Predicted effects of sequential edits to a nanobody against an RNase A-like domain-containing protein

The target is an RNase A-like domain-containing protein from Geobacillus stearothermophilus; the sequence used may represent one domain of it. The binder is a nanobody (VHH) of 120 residues. Structures and binding effects alike were computed, and, plausible as they may be, none has been measured. Whether any of these designs binds in reality is unknown. Residues are numbered sequentially along each chain shown, not by an antibody scheme.

Target sequence: MAKHVAQTDNDLIKRANGKEKSDATSYTNKNTAISVIDKTIKQNAEDIANWLLNTDIDTKTLLYTSKESIGKGVYRGEKNVHRDIRQAVTVLKRDPSAKEGFIILTSFPVLKWRGK

Starting binder sequence: QVQLVETGGGLVQAGGSLRLSCAASGNIRSLNIMGWFRQAPGKQRELVAAISNSGLADYADSVKGRFTISRDNTKGSVYLQMNSLKPEDTAVYYCAASKGFNAYGEYDYWGRGTQVTVSS

Structure prediction before any mutation:
């Protein structure tokens, strides 16, 4: 199971304050992750096809915005858990051996950027 | 292993435009995210815009609709087109790059910065 699925609050707090020094997020559960990934690929099918056919870039980063909460997360260096995350990133990687020409490299909910 | 050099800063009147450029050299194939940060005197450095190697971009709310980030993976360059500039945009602008996939995480490489000054 990916580190971005069904993680506890303590798991997220530890990751956000650990050696990697990054935000830590988790999808609510496996079904949410699968649904988000499926919708992300379907909604970006033309962009994915163009990436595969007309570029030599190894990975493709896609964004999905949900109408509902899809997970929770902790900003780097903090302990407060944000429980209403609605955006996710999915990263595809070229794989000529895969049926669709790519695999899912990773997918995770993203915390909103803390700009002004 | 990666060096970033910003150009294009300067003095401009409010309402004007500037285009910042950042050239990356070294192991540029490892760079998944590139972005622009800015820091005004007495303030914390903030992310202005970020773009993935596949062209997915995001912006600070304060610059949406006015700034556009773009990227040329062949040259290893990233650009920031800044339109409708305001005095509040005055800052040192830094190019940054990350080997990770999270635009909101830490960035691994940083340029020296270029000053942008917007006069009223």
């Amino acid at each position: 199971m990916a580190k971005h699925v069904a993680q506890t609050d303590n798991d997220l707090i530890k990751r956000a304050n650990g050696k990697e020094k990054s935000d830590a997020t988790s999808y609510t559960n496996k079904n949410t992750a699968i649904s988000v990934i499926d919708k992300t690929i379907k909604q970006n099918a033309e962009d994915i096809a163009n990436w595969l056919l007309n570029t030599d870039i190894d990975t493709k980063t896609l964004l999905y915005t949900s109408k509902e909460s899809i997970g929770k997360g902790v900003y780097r260096g903090e302990k407060n858990v944000h429980r209403d995350i609605r955006q996710a990133v999915t990263v595809l990687k070229r794989d000529p051996s895969a049926k669709e020409g790519f695999i899912i490299l990773t997918s995770f909910p993203v915390l909103k950027w803390r700009g002004k | 292993q990666v060096q970033l050099v910003e150009t294009g800063g300067g003095l401009v009147q409010a309402g004007g435009s500037l285009r910042l450029s950042c050239a990356a050299s070294g192991n540029i194939r490892s760079l998944n995210i590139m972005g622009w940060f800015r820091q005004a005197p007495g303030k914390q450095r903030e992310l202005v815009a970020a773009i993935s190697n596949s062209g997915l971009a995001d912006y600070a709310d304060s610059v949406k609709g006015r700034f556009t980030i773009s990227r040329d993976n062949t040259k290893g360059s990233v650009y920031l087109q800044m339109n409708s500039l305001k005095p509040e945009d005055t800052a040192v602008y830094y190019c940054a790059a990350s080997k990770g996939f999270n635009a909101y995480g830490e960035y691994d490489y940083w340029g020296r910065g270029t000053q942008v000054t917007v006069s009223s």

The site on the target combines a strand surface with neighboring loops. Thr59, Lys60, Thr61, Leu62 and Leu63 lie along one strand stretch, and Gln87, Val89, Val91, Leu105, Thr106 and Phe108 supply further strand positions, many of them greasy. The loops contribute Asp23, Ile57, Arg76 and the segment from Val110 to Lys116, in which Trp113 is a large exposed aromatic. The site is therefore largely nonpolar, with positive charge at Lys60, Arg76, Lys112 and Lys116.

In the starting model, CDR2 of the binder ran along the Thr59 to Leu63 strand: Ser52 and Ser54 met Thr61 and Lys60, Asn53 hydrogen bonded to Thr59, and Leu56 covered Leu63. In CDR3, Phe101 sat against Val91 and Leu105, Tyr104 lay on Trp113, and Glu106 formed a salt bridge with Arg76. Framework residues Leu47 and Ala60 also touched Trp113. This binder was the first current lead.

Round 1 evaluated p.Ser54Asp/p.Ala103Leu/p.Tyr104Gly. This binder was predicted to bind more strongly than the current lead, and it became the new lead. Ser54 in CDR2 had rested on Lys60 and hydrogen bonded to the backbone of Thr61. Asp54 kept both contacts and added a salt bridge with Lys60, an inferred benefit of placing negative charge beside a lysine. In CDR3, Leu103 only grazed Trp113, while Gly104 gave up most of the tyrosine's contact there. The three edits were not separated.

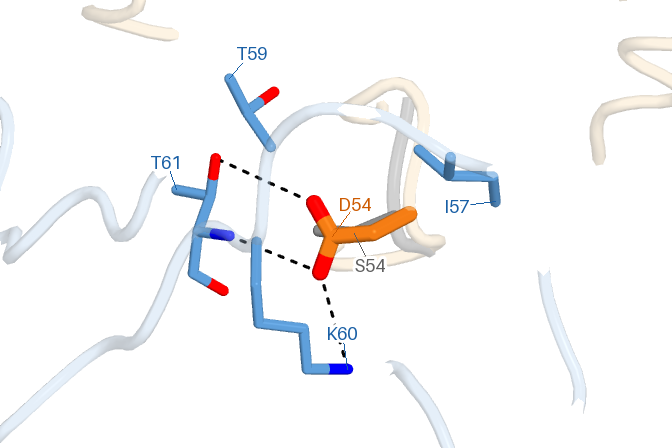
Close-up of p.Ser54Asp, with the old side chain in gray, the new one in orange, and target residues Ile57, Thr59, Lys60 and Thr61 in blue. Dashes in these pictures mark polar contacts in a single prediction; the description keeps to bonds found in a majority of the models.

In round 2, when p.Asp54Glu/p.Phe101Tyr was introduced into the current lead, predicted binding declined sharply, and the lead was retained. Asp54 had paired with Lys60 and hydrogen bonded to Thr61; Phe101 had been in contact with Thr59, Val91 and Leu105. The edited complex could not be modelled reliably, so its new contacts cannot be read. Tyrosine's added hydroxyl may have suited the greasy Val91 and Leu105 poorly, but the longer Glu54 could equally be responsible.

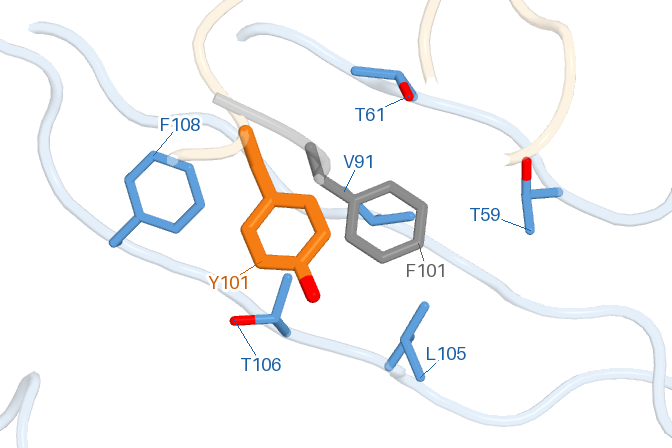
Close-up of p.Phe101Tyr with target residues Thr59, Thr61, Val91, Leu105, Thr106 and Phe108.

Following p.Ser52Leu/p.Asn53Ser in round 3, the binder was predicted to bind the target more weakly, and the lead stayed in place. Leu52 gained a firmer contact with Thr61 than Ser52 had made. Ser53, however, lost the hydrogen bond between Asn53 and Thr59, and the salt bridge from Asp54 to Lys60 disappeared as well. The lost polar contacts probably outweighed the extra greasy one, though which edit disturbed Asp54 is unclear.

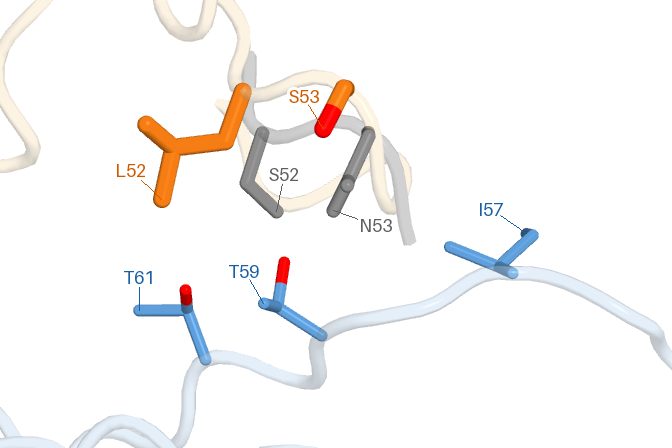
Close-up of p.Ser52Leu/p.Asn53Ser with target residues Ile57, Thr59 and Thr61.

In round 4, p.Phe101Leu/p.Leu103Ile was predicted to disfavor complex formation strongly, and the lead was not replaced. Leu101 still met Val91 and Leu105 but no longer reached Thr59. Ile103 lost the slight contact that Leu103 had with Trp113. Leucine is greasy but smaller than phenylalanine and lacks its ring, which may explain part of the decline; the second edit leaves that open.

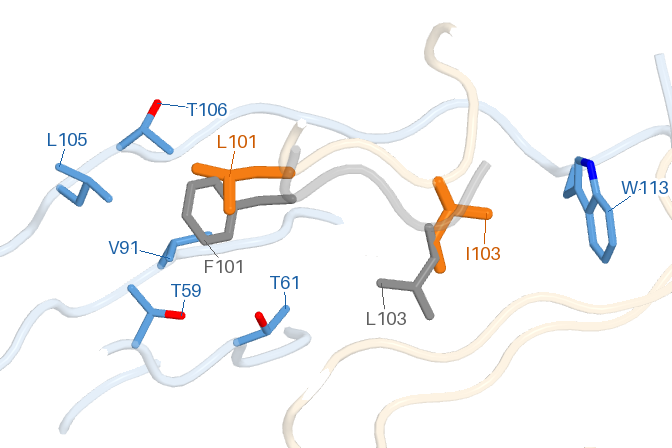
Close-up of p.Phe101Leu/p.Leu103Ile with target residues Thr59, Thr61, Val91, Leu105, Thr106 and Trp113.

As far as predicted binding was concerned, p.Leu56Val/p.Asn102Asp in round 5 was detrimental, and the lead was kept. Val56 remained against Thr61, and Asp102 remained against Phe108, as their predecessors had. The backbones of Gly104 and Gly105 even gained hydrogen bonds to Arg76. Against this, the binder's Glu106 now came close to the target's Glu20, and this meeting of like charges is a possible cost. The contacts do not otherwise account for the result.

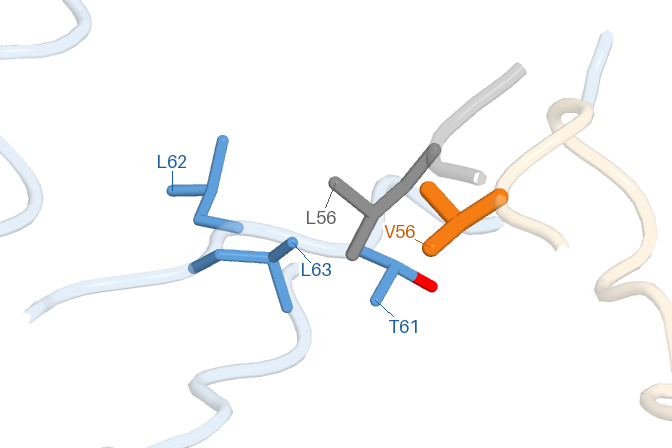
Close-up of p.Leu56Val with target residues Thr61, Leu62 and Leu63.

Round 6 evaluated p.Asp54Leu/p.Tyr59Arg/p.Leu103Met. This binder was predicted to bind far more weakly than the current lead, which remained unchanged. Asp54 had supplied the salt bridge with Lys60 and hydrogen bonds to Thr61, whereas Tyr59 and Leu103 had made only slight contact with Trp113. No dependable model of the new interface emerged. Leucine cannot replace the charge facing Lys60, a plausible contributor among three edits.

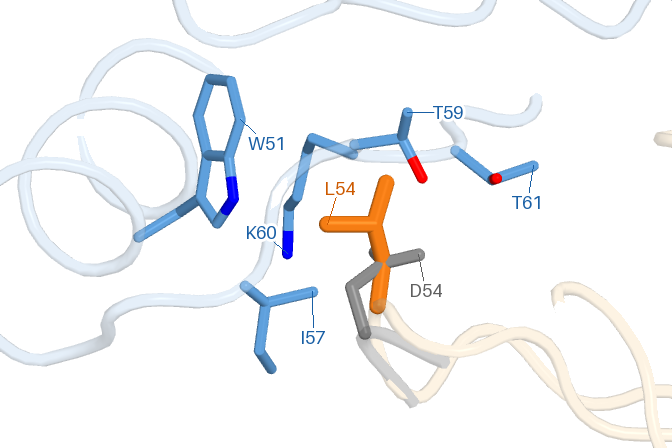
Close-up of p.Asp54Leu, the variant laid onto the earlier design's pose, with target residues Trp51, Ile57, Thr59, Lys60 and Thr61.

In round 7, when p.Asn53Tyr/p.Tyr59Val/p.Asn102Leu was introduced into the current lead, predicted binding fell steeply, and the lead carried on. Asn53 had hydrogen bonded to Thr59, Tyr59 had lightly touched Trp113, and Asn102 had sat against Phe108. The new arrangement was too uncertain to interpret. Tyr53 is much bulkier than asparagine and may not have fitted beside Thr59, but the edits cannot be told apart.

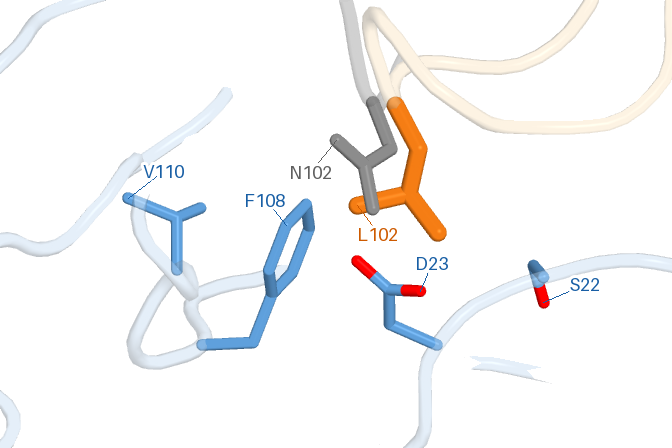
Close-up of p.Asn102Leu with target residues Ser22, Asp23, Phe108 and Val110.

Following p.Ser52Asp/p.Phe101Lys in round 8, the binder was predicted to bind the target much more weakly, and the lead was again retained. Ser52 had made only a slight contact with Thr61, while Phe101 had covered Thr59, Val91 and Leu105. The edited binder had no trustworthy placement. A charged lysine is a poor match for Val91 and Leu105, which is the likelier source of the loss, although Asp52 may have added to it.

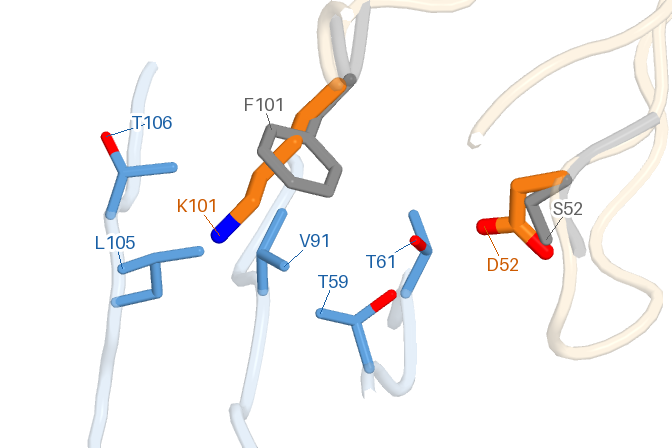
Close-up of p.Ser52Asp/p.Phe101Lys, the variant laid onto the earlier design's pose, with target residues Thr59, Thr61, Val91, Leu105 and Thr106.

In round 9, p.Asp58Val/p.Gly104Gln was predicted to favor complex formation, and this binder became the new lead. The whole binder shifted on the target. Asp58 in CDR2 had lain against Trp113; Val58 instead lightly touched Leu63. Gln104 formed a backbone-to-backbone hydrogen bond with Trp113. Framework Phe37 took up contact with Trp113 as Leu47 left it, and Asp54 kept its salt bridge with Lys60 but lost some contact with Thr61. Replacing a charge with a nonpolar side chain near Leu63 may have helped, but the two edits and the shift are entangled.

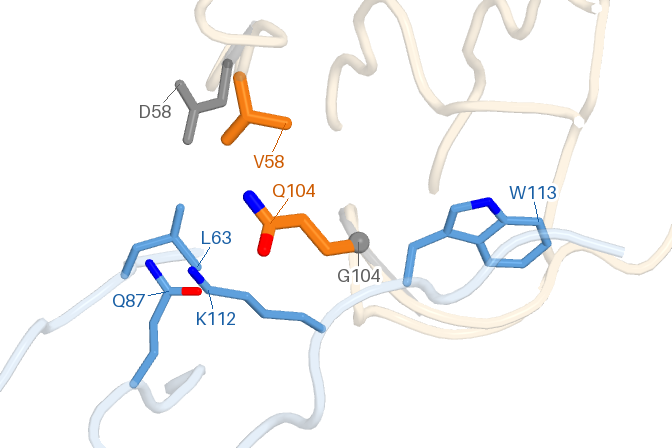
Close-up of p.Asp58Val/p.Gly104Gln, the old binder laid onto the new pose, with target residues Leu63, Gln87, Lys112 and Trp113.

As far as predicted binding was concerned, p.Leu103Ala/p.Gln104Tyr in round 10 was detrimental, and the lead from round 9 stood. Tyr104 exchanged the backbone hydrogen bond with Trp113 for contact with Val110 and Lys112. Asp54 recovered contact with Thr61, and Glu106 met Arg76. Ala103 lost the light touches that Leu103 had made on Thr61 and Leu63. The smaller, less greasy alanine may be the cost, since most other changes look favorable.

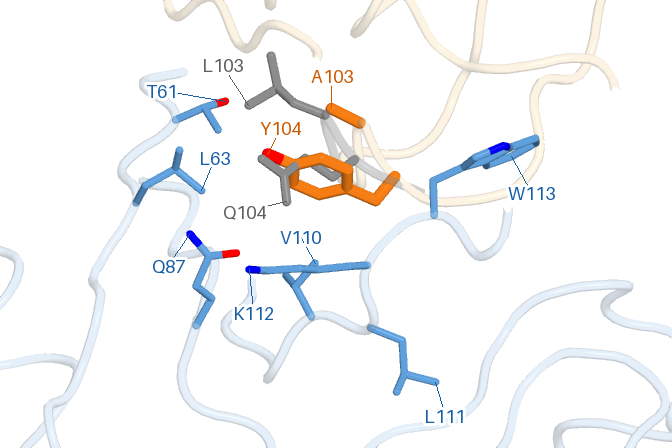
Close-up of p.Leu103Ala/p.Gln104Tyr with target residues Thr61, Leu63, Gln87, Val110, Leu111, Lys112 and Trp113.

Round 11 evaluated p.Phe101Ala/p.Gln104Glu. This binder was predicted to bind far more weakly than the current lead, which was kept. Phe101 had been lodged against Val91 and Leu105, and Gln104 had been joined to Trp113 through the backbone. The resulting interface could not be modelled with any certainty. Alanine removes nearly all of the greasy surface offered to Val91 and Leu105, a reasonable explanation, though Glu104 was not tested apart from it.

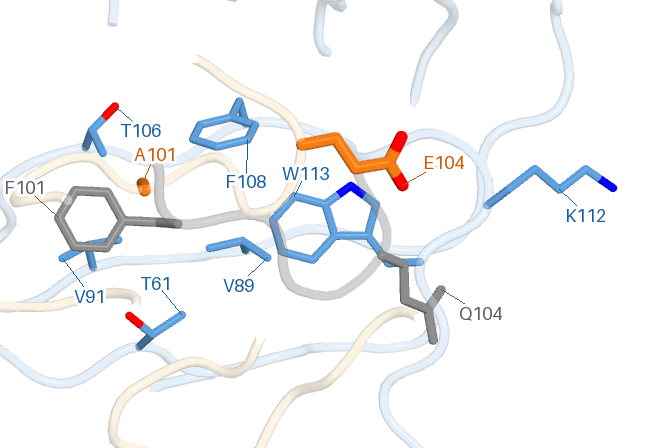
Close-up of p.Phe101Ala/p.Gln104Glu with target residues Thr61, Val89, Val91, Thr106, Phe108, Lys112 and Trp113.

In round 12, when p.Asp54Thr/p.Asn102Leu was introduced into the current lead, predicted binding declined sharply, and the lead did not change. Thr54 still met Ile57 and Lys60, but a hydrogen bond to Lys60 stood in for the salt bridge, and the bond to the backbone of Thr61 was gone. Leu102 kept Phe108 but lost Val110. Losing the negative charge opposite Lys60 probably mattered, with an unknown share due to Leu102.

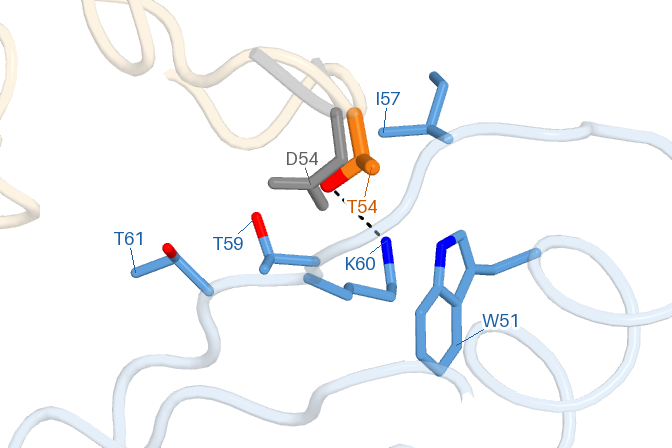
Close-up of p.Asp54Thr with target residues Trp51, Ile57, Thr59, Lys60 and Thr61.

Following p.Leu103Glu/p.Tyr107Lys in round 13, the binder was predicted to bind the target much more weakly, and the lead held its position. Leu103 had only brushed Thr61 and Leu63, and Tyr107 had made no lasting contact with the target. The edited complex remained unresolved. A charged glutamate near Leu63 is unfavorable in principle, but the earlier contacts were too slight to explain so large a loss.

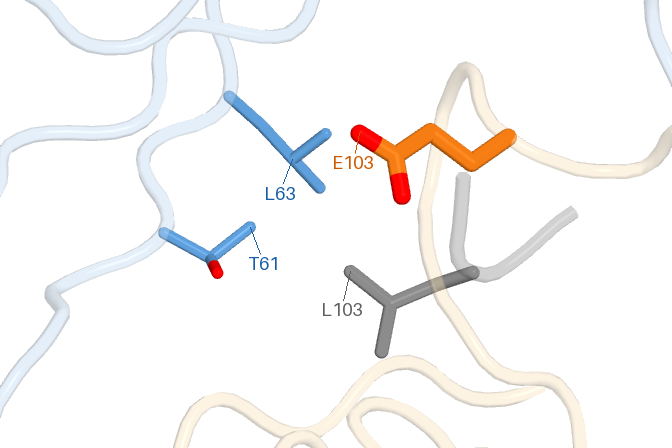
Close-up of p.Leu103Glu, the variant laid onto the earlier design's pose, with target residues Thr61 and Leu63.

In round 14, p.Phe101Ala/p.Leu103Tyr was predicted to disfavor complex formation strongly, and the lead was retained. Phe101 had again been the residue covering Val91 and Leu105, with Leu103 lightly touching Thr61 and Leu63. No usable picture of the new contacts was obtained. As in round 11, the greasy surface lost with Ala101 is a likely factor, but Tyr103 may also have contributed.

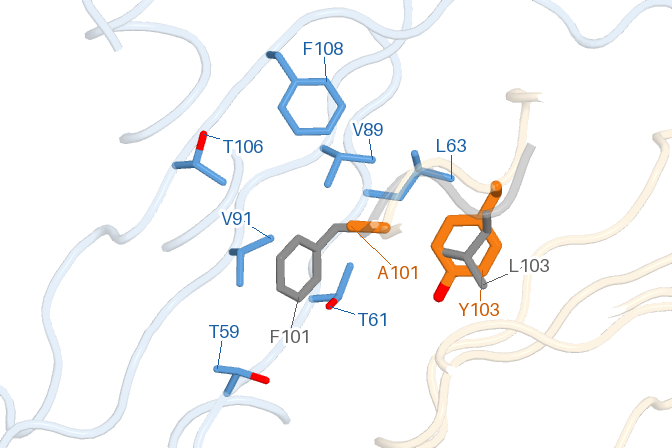
Close-up of p.Phe101Ala/p.Leu103Tyr with target residues Thr59, Thr61, Leu63, Val89, Val91, Thr106 and Phe108.

As far as predicted binding was concerned, p.Leu31Ile/p.Gln104Tyr in round 15 was beneficial, and this binder became the new lead. Position 31, in CDR1, had no lasting target contact before or after. Tyr104 left the backbone hydrogen bond with Trp113 and settled on Val110 and Lys112, as in round 10. Leu47 and the backbone of Arg45 now engaged Trp113, and Ser52 met Thr61. The broad, partly nonpolar tyrosine plausibly suited this loop, here with Leu103 still present.

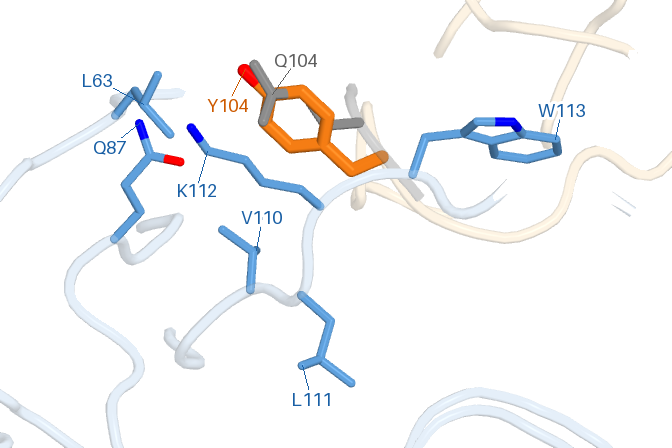
Close-up of p.Gln104Tyr with target residues Leu63, Gln87, Val110, Leu111, Lys112 and Trp113.

Round 16 evaluated p.Asn102Trp/p.Leu103His. This binder was predicted to bind far more weakly than the current lead, which stayed as it was. Trp102 reached Leu63, Val89, Phe108 and Val110, well beyond the contact Asn102 had made with Phe108 alone. Yet the binder shifted, and the framework contacts of Phe37 and Arg45 with Trp113, and of Gln44 with Gly115, were lost. The bulk of tryptophan may have forced the shift, although His103 was also present.

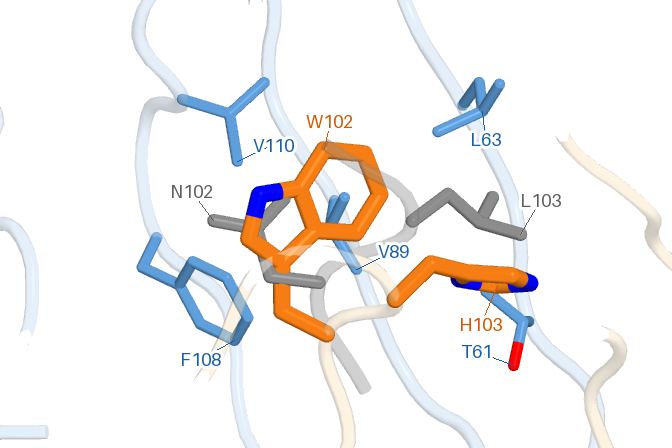
Close-up of p.Asn102Trp/p.Leu103His with target residues Thr61, Leu63, Val89, Phe108 and Val110.

In round 17, when p.Asn53Asp/p.Asp54Trp was introduced into the current lead, predicted binding dropped greatly, and the lead was kept. Asn53 had hydrogen bonded to Thr59, and Asp54 had held Lys60 by a salt bridge and the Thr61 backbone by a hydrogen bond. The edited complex could not be placed convincingly. Tryptophan carries no charge for Lys60, which probably hurt, while the effect of Asp53 remains unknown.

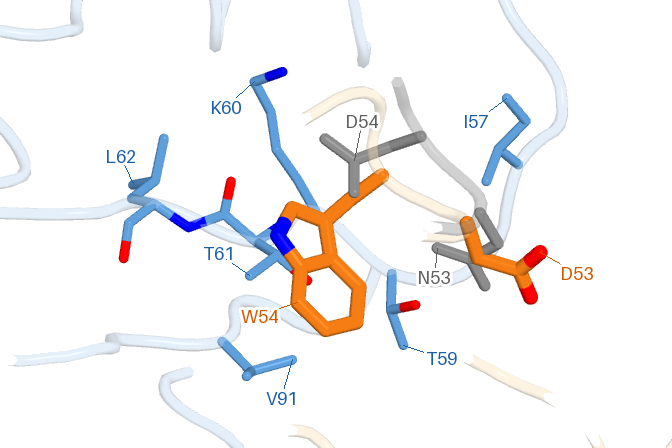
Close-up of p.Asn53Asp/p.Asp54Trp, the variant laid onto the earlier design's pose, with target residues Ile57, Thr59, Lys60, Thr61, Leu62 and Val91.

The binder from round 15 was therefore the best overall, and its predicted binding was far stronger than that of the starting design. It differs from the start by p.Leu31Ile, p.Ser54Asp, p.Asp58Val and p.Ala103Leu; position 104 passed through glycine and glutamine before returning to tyrosine.

Final binder sequence: QVQLVETGGGLVQAGGSLRLSCAASGNIRSINIMGWFRQAPGKQRELVAAISNDGLAVYADSVKGRFTISRDNTKGSVYLQMNSLKPEDTAVYYCAASKGFNLYGEYDYWGRGTQVTVSS

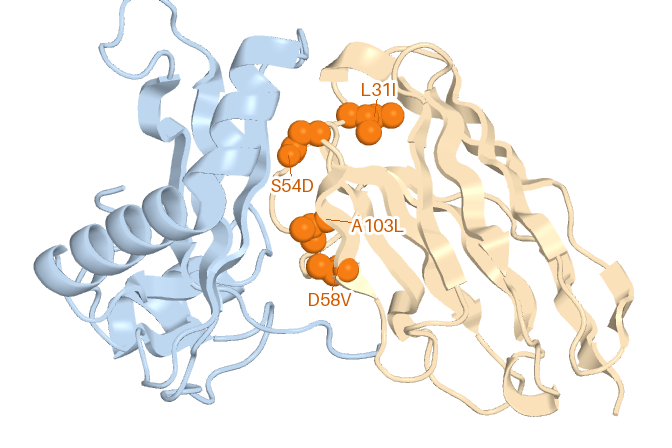
The whole final complex, with the target in pale blue, the binder in pale orange, and the side chains that differ from the start as orange spheres.

Taken together, the predictions favor a binder that meets this target with a greasy CDR3 anchor, a negative charge in CDR2 and broad cover over the Trp113 loop. At position 101 they favor phenylalanine, set against Thr59, Val91 and Leu105. Tyrosine, leucine, lysine and alanine all accompanied large losses, though always beside another edit. At position 54 they favor aspartate, which pairs with Lys60 and bonds to the Thr61 backbone. Leucine, threonine and tryptophan gave up the charge and fared much worse in combination; glutamate did too, so charge alone may not suffice.

Asn53, bonded to Thr59, is best left alone on this evidence, as serine, tyrosine and aspartate all came with weaker predicted binding. A small residue at position 52 and leucine at position 56 are also favored, less firmly. At position 102, asparagine against Phe108 outlasted aspartate, leucine and tryptophan, and the tryptophan result warns that added contact is no gain if the rest of the interface moves. Leucine at 103 touches little, yet none of its replacements accompanied an improvement. Tyrosine at 104 suits Val110 and Lys112, apparently best with Leu103 in place, while valine at 58 was carried forward only in company with another edit. Framework residues Phe37, Gln44, Arg45 and Leu47 help cover Trp113 and its neighbors, so edits that shift the binder put them at risk. Glu106, never edited, pairs with Arg76 but lies near Asp23, a like charge that remains a possible weakness. The main things to avoid are charged or shortened side chains at 101, loss of the aspartate at 54, and bulk at 102.